Biochemist: The target is tachylectin from Geodermatophilaceae: MAPNVTFYRSDDGALSVGHIDGSVLTFENQGGAAPNRTHIVTIGPDVLFYRSDDGTFFVGRIDSSGHLIGSQSGSTVQDWTHIVTIGSNVLFYRSDDGEFSVGHIDSSGHLVETHSNRVAPNWTHIRAVGYNVLLYRSDDGKFSVGHIDSSGHLVETHSSGSASNWTHIVAVG

The starting nanobody, numbered sequentially, is: EVQLVESGGGLVQAGGSLRLSCVASGIFDDFTAVAWYRQPPGNERDWVATIEGSRTYYADSVKGRFTVSRDNAKNTLYLQMNSLEPEDTATYYCWDELRSIWGQGTLVTVSS

Predicted starting complex, target first:
Amino acid sequence: MAPNVTFYRSDDGALSVGHIDGSVLTFENQGGAAPNRTHIVTIGPDVLFYRSDDGTFFVGRIDSSGHLIGSQSGSTVQDWTHIVTIGSNVLFYRSDDGEFSVGHIDSSGHLVETHSNRVAPNWTHIRAVGYNVLLYRSDDGKFSVGHIDSSGHLVETHSSGSASNWTHIVAVG
Amino acid sequence: EVQLVESGGGLVQAGGSLRLSCVASGIFDDFTAVAWYRQPPGNERDWVATIEGSRTYYADSVKGRFTVSRDNAKNTLYLQMNSLEPEDTATYYCWDELRSIWGQGTLVTVSS
């Protein structure tokens, strides 16, 4: 199957799915309905769309015909500032108060929360690095390393300071 | 299986009004975004309006003239179109995002 690319236009909610087949981009299916989605992440075969100002979300999966087929629309906590995929898990984080939620998309295509709690506020960068997550705070150069365990819980394993005031962090690999 | 059926299209003079309906055979839930699109003759489908819960969104070309609403008791989405212009001539389609389905369309023709 050719790799797929989802295109989203925030001002009208338009969606298109394209794929690259023999070095040519072709577009499949036109549709879409919800403008102003702020975060889009992939979790395995699923795509999660989230709108921070009201907490609404939509989950879909691209089928063999190149169509994005919805599996869930719903509402969760608003104002998540970071949404990061780590393996088959998704981490939602709100920087103002350090709240987080960990979840995954089940076999029915539904978002299921497995853990929620609070970590330190004001992490500015959150990146998946393999099966680990790096949280970094640019204000004071502190970092935390963690992972999602087999129960779907966020476990912090290491923290320290770098004192380097990094502005950009990307995973390599 | 859910189906969407649009109705209410027809011929209308410029400056006139028309109300379109989109009846679903299943229930619209509050989180499902449902949209109106239109396809002018010889052109691609263009987004017109969305309703999602109590929130509504409009393309710039229809703001102030068109109103989307719904009646949950009837499983029906409405598009009230006022101050119609010839460029509003199109087949109008209802789109249900969650179920990824289109209606069959209803033709609106605006004469000058």

Structural biologist: Every structure and binding outcome here is computed, not measured.

Biochemist: The first trial is F31Y, in the nanobody's CDR1, where F31 rests against target S73, G74 and S75. What happens?

Structural biologist: Predicted affinity is about the same, so F31 stays. Tyrosine touches the same residues, and its hydroxyl apparently adds little.

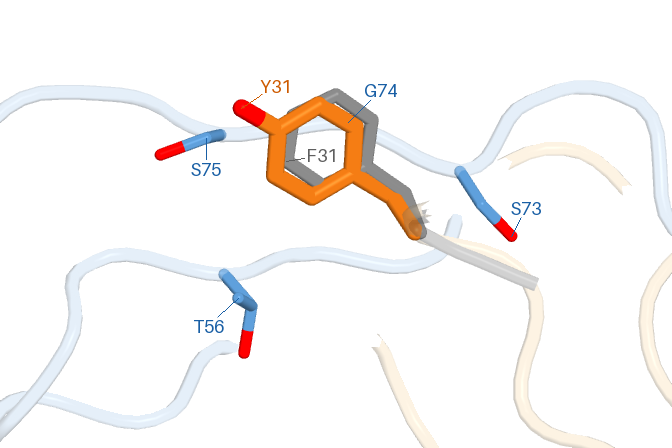
F31Y beside target S73, G74 and S75, with the old side chain gray, the new one orange and target residues blue. In every panel, a dashed line is a polar contact in that particular model; a bond that most other predictions lack is treated as absent in the text.

Biochemist: What about D29S? This CDR1 aspartate has no consistent contact with the target.

Structural biologist: It is predicted to weaken binding, so D29 remains. No reliable bound structure emerges, and the contacts don't explain the loss.

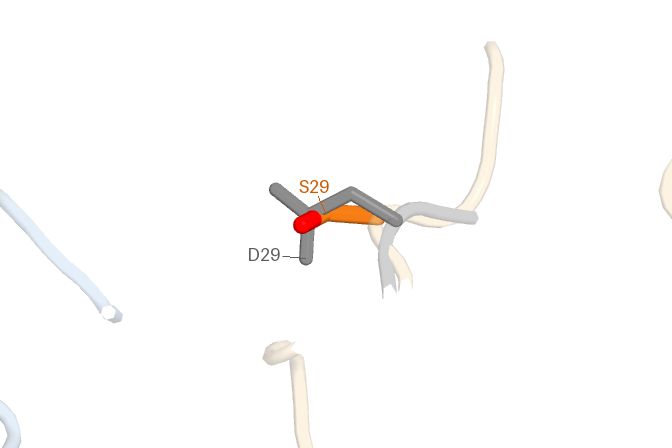
D29S, with no target residue near enough to draw.

Biochemist: In CDR2, R55 forms salt bridges with target D53 and D54, close to the target's positive R51. How does R55K fare?

Structural biologist: Expected affinity hardly changes, and R55 is kept. Lysine still pairs with target D54, suggesting that the D53 bridge is dispensable.

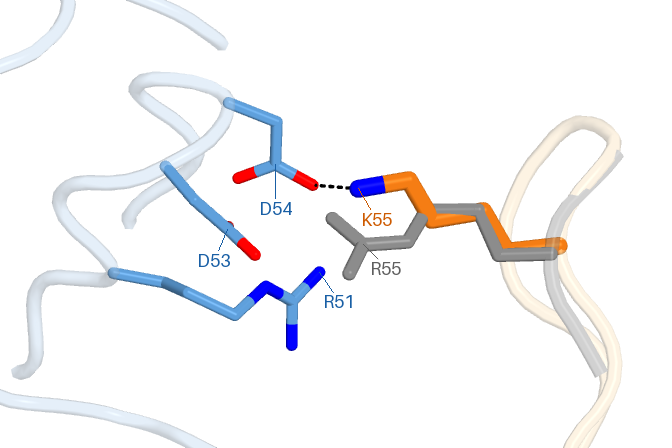
R55K near target R51, D53 and D54.

Biochemist: And R55V, facing those same aspartates?

Structural biologist: That variant is predicted to bind far more weakly and cannot be placed with confidence. A hydrophobic branch may suit this charged patch poorly.

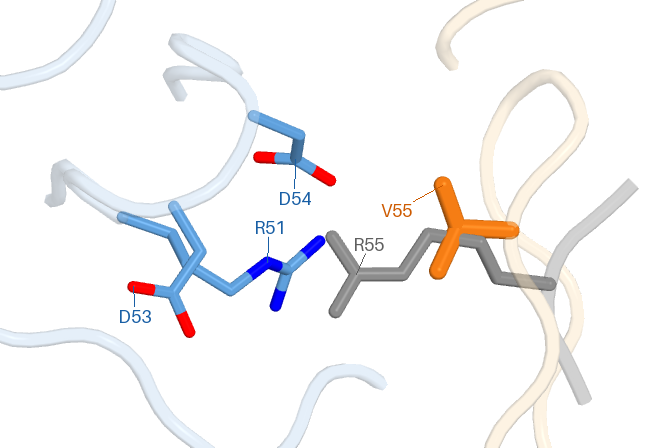
R55V with target R51, D53 and D54.

Biochemist: T50, also in CDR2, touches target A33 and hydrogen-bonds to its backbone. What does T50V do?

Structural biologist: It is expected to reduce affinity sharply, and the binding mode becomes uncertain. Valine has nearly threonine's shape, so the hydroxyl probably matters, either at the interface or within the nanobody.

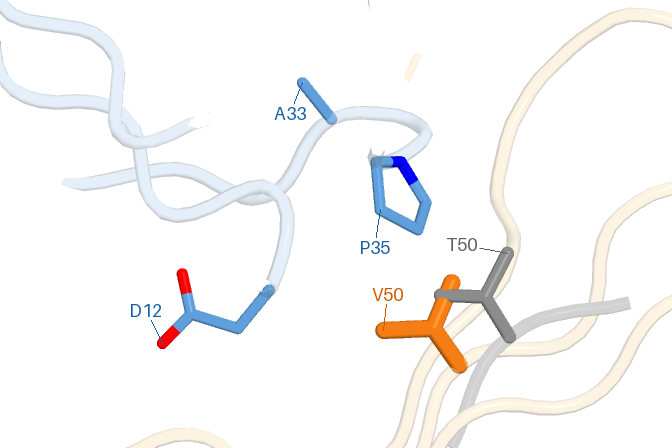
T50V near target D12, A33 and P35.

Biochemist: E52K reverses a CDR2 charge that pairs with target R51. What is the result?

Structural biologist: Predicted affinity is much lower, with no dependable model of the complex. Target R51 and nearby R37 plausibly repel the lysine.

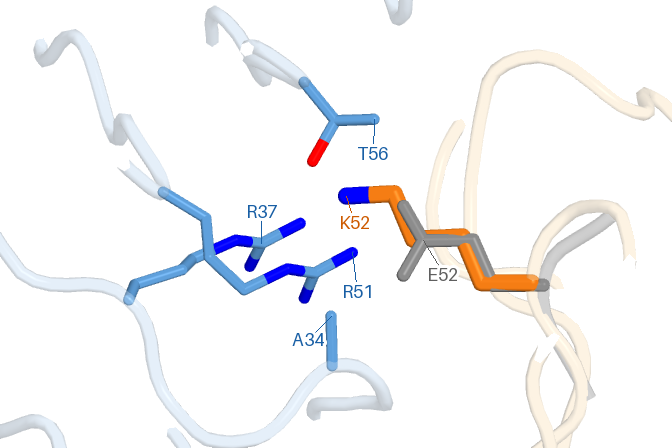
E52K overlaid on the earlier design's pose, near target R37 and R51.

Biochemist: In CDR3, L98 lies against target G70, S71 and Q72. What about L98H?

Structural biologist: The mutation is predicted to impair binding. Its contacts are uncertain, but histidine may be too polar for a site bordered by target F58.

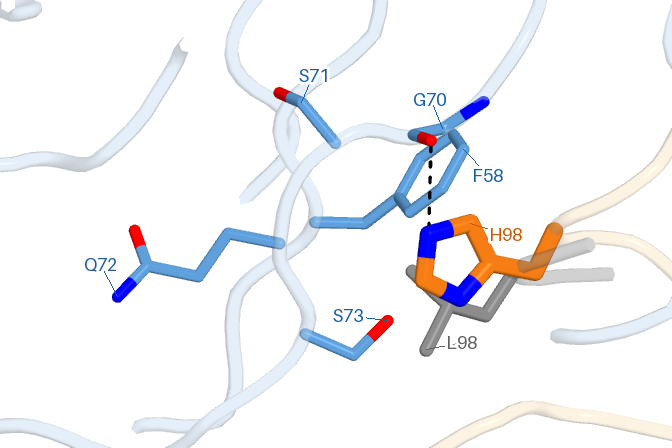
L98H beside target F58 and G70 through S73.

Biochemist: And L98G, against that same strand?

Structural biologist: It is predicted to weaken binding greatly, leaving no convincing placement. Glycine probably sacrifices packing and loosens the loop. The starting sequence remains the working design.

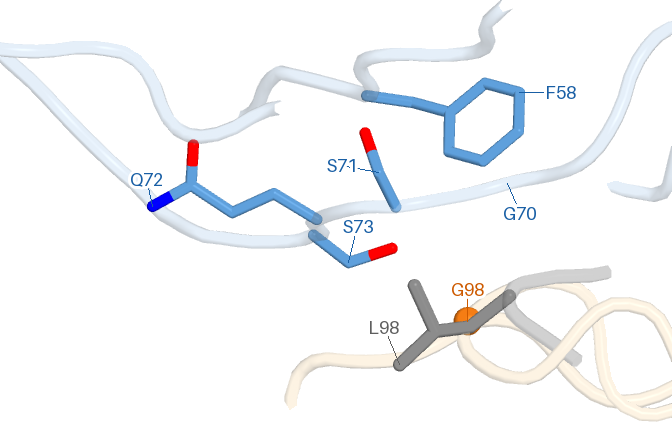
L98G with target F58 and G70 through S73.

Biochemist: Y57 in CDR2 leans on target P35. What does Y57W do?

Structural biologist: It is predicted to strengthen binding and enters the working design. Tryptophan still touches target P35, reaches N36 and R51, and hydrogen-bonds to N36. Binder E97 gains a bond to the backbone of target A34, while binder A33 and A35 lose their packing with target A33, and T50 its hydrogen bond. The broader ring's contacts likely outweigh those losses.

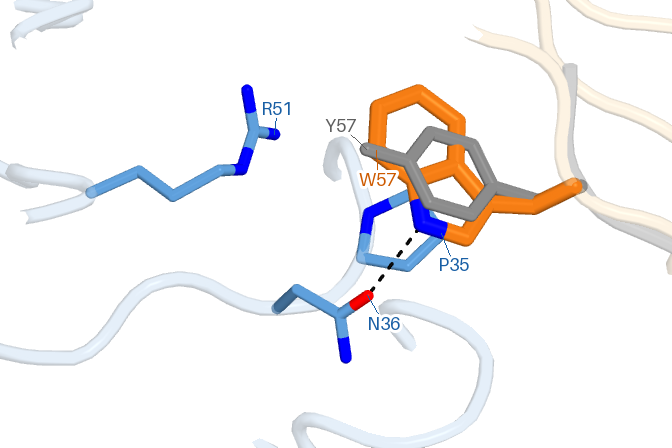
Y57W beside target P35, N36 and R51.

Biochemist: Besides that backbone bond, E97 in CDR3 touches target A33 and F58 and forms a salt bridge with R37. How does E97P fare?

Structural biologist: Predicted affinity is far lower, and no trustworthy pose emerges. Proline removes the charge and constrains the backbone, and either could be responsible.

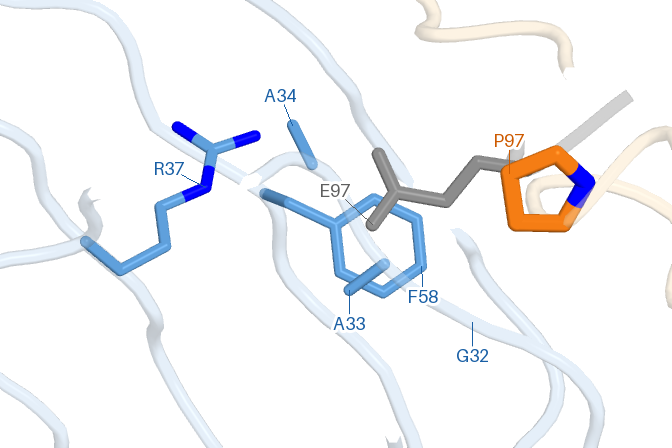
E97P among target A33, A34, R37 and F58.

Biochemist: S100, in CDR3, touches target I69 and hydrogen-bonds to the backbone at L68 and G70. What about S100Q?

Structural biologist: Predicted binding is essentially unchanged, so S100 stays. Glutamine instead touches target L68 and bonds to the G32 backbone, while binder E52 gains a salt bridge with target R37. The exchanges seem to balance.

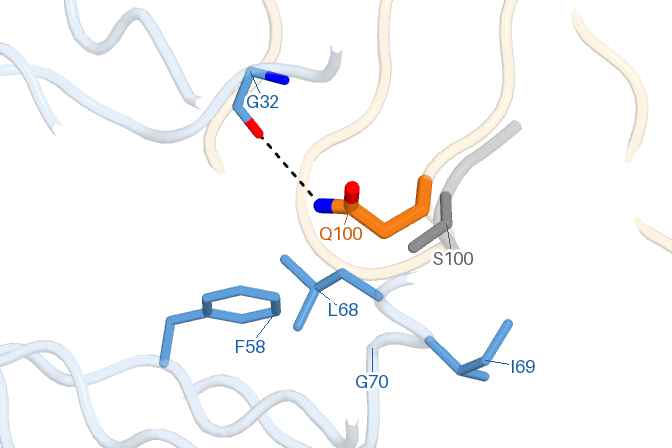
S100Q near target G32, L68, I69 and G70.

Biochemist: In the working design, W95 of CDR3 sits against target G32 and hydrogen-bonds to its backbone. What follows from W95L?

Structural biologist: It is expected to reduce affinity. Leucine touches target G31, but its side chain cannot hydrogen-bond, and binder S100 trades target I69 and G70 for Q30. A flat ring probably covers this glycine stretch better.

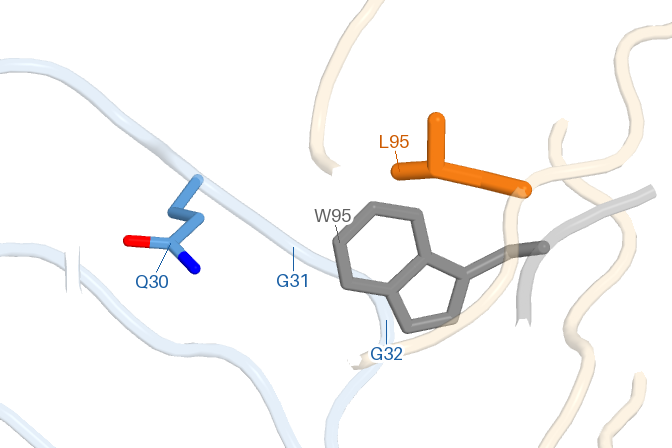
W95L beside target Q30, G31 and G32.

Biochemist: Back at the glutamate paired with target R51, what does E52R do?

Structural biologist: It is predicted to impair binding severely, with no reliable arrangement of the complex. As with lysine, repulsion between positive charges is the likely cause.

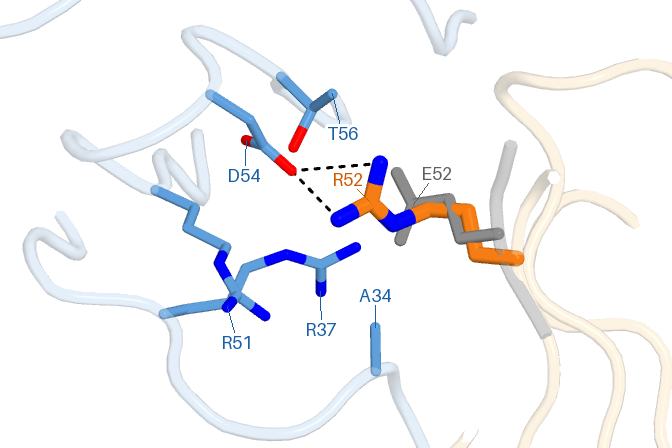
E52R near target R37, R51 and D54.

Biochemist: And S100V, replacing the serine bonded to target L68 and G70?

Structural biologist: This variant is predicted to bind more weakly. Valine still touches target I69 but loses both backbone bonds. Unlike glutamine, its side chain offers no substitute, which may explain the difference.

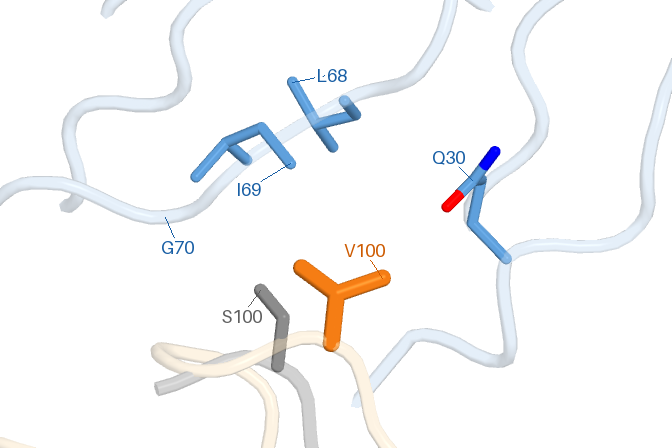
S100V beside target L68, I69 and G70.

Biochemist: R55T replaces the arginine bridging target D53 and D54. How does it compare?

Structural biologist: Predicted affinity is similar, and R55 stays. Threonine makes no lasting contact, so the bridges appear unnecessary here. Its polarity may be why it is tolerated where valine is not, although this trial also has W57 in the binder.

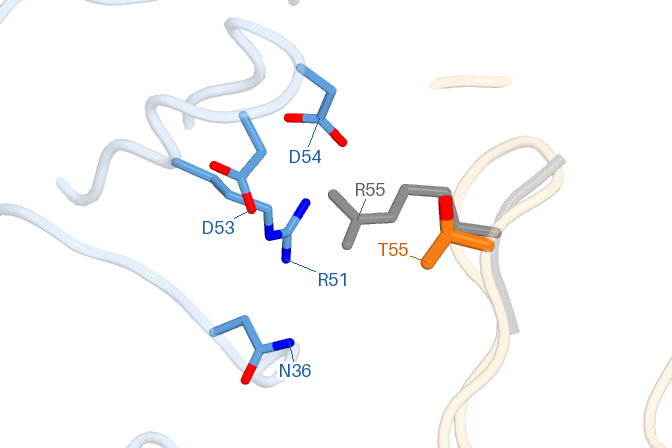
R55T near target N36, R51, D53 and D54.

Biochemist: What about E52Q, which neutralizes the salt-bridge partner of target R51?

Structural biologist: It is expected to enhance affinity and joins Y57W in the working design. Glutamine hydrogen-bonds to target R51, and binder A33 and A35 regain contact with target A33, though binder E97 loses its bond to target A34. A neutral amide may cost less to bury than a carboxylate while still engaging the arginine.

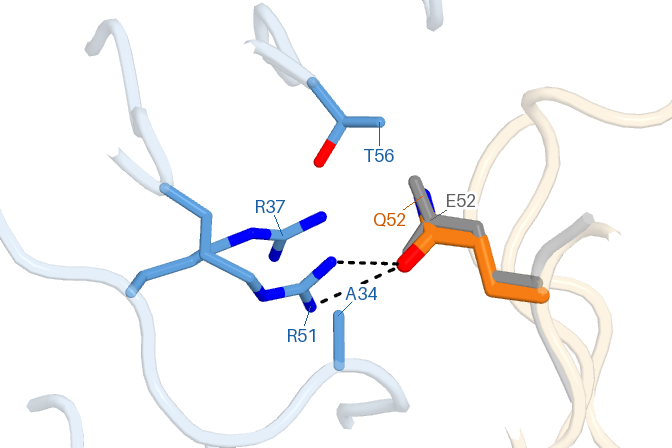
E52Q near target A34, R37 and R51.

Biochemist: Binder L98 now touches target S71 and Q72. What does L98F do?

Structural biologist: The variant is predicted to bind much more tightly and is carried forward. Phenylalanine contacts target F58 and G70 through S73, with a main-chain hydrogen bond to G70. Binder D29 bonds to target S73 and binder T32 reaches target F58, while binder A35 and T50 lose contact with target A33. A large nonpolar ring probably fills this site better than leucine, histidine or glycine.

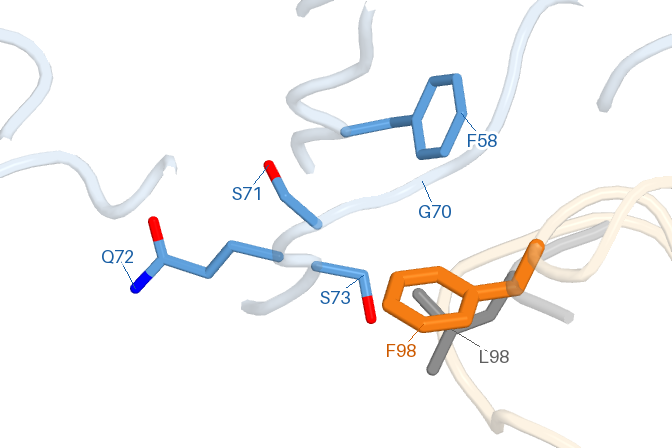
L98F beside target F58 and G70 through S73.

Biochemist: Which design is best overall?

Structural biologist: Y57W+E52Q+L98F, whose predicted affinity is far higher than the starting nanobody's: EVQLVESGGGLVQAGGSLRLSCVASGIFDDFTAVAWYRQPPGNERDWVATIQGSRTWYADSVKGRFTVSRDNAKNTLYLQMNSLEPEDTATYYCWDEFRSIWGQGTLVTVSS

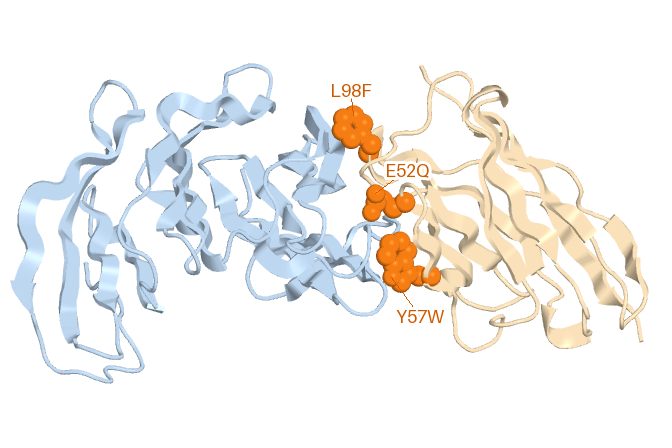
The final complex, with the target pale blue, the binder pale orange and the side chains from Y57W+E52Q+L98F as orange spheres.

Biochemist: So what does this target want from a binder?

Structural biologist: The predictions favor large aromatic side chains: F98 against target F58 and the G70 to S73 strand, W57 at target P35 and N36, and W95 over target G31 and G32. They also favor neutral, polar Q52 beside target R51, and keeping E97 paired with target R37. Binder position 31 accepts phenylalanine or tyrosine, while 55 and 100 accept the polar replacements tried, but not valine.

They argue against positive charge at binder position 52, leucine at 95, proline at 97, and histidine or glycine at 98. D29 and T50 are also best retained, although their replacements are assessed only in the starting design, and T50 has no steady target contact in the final one.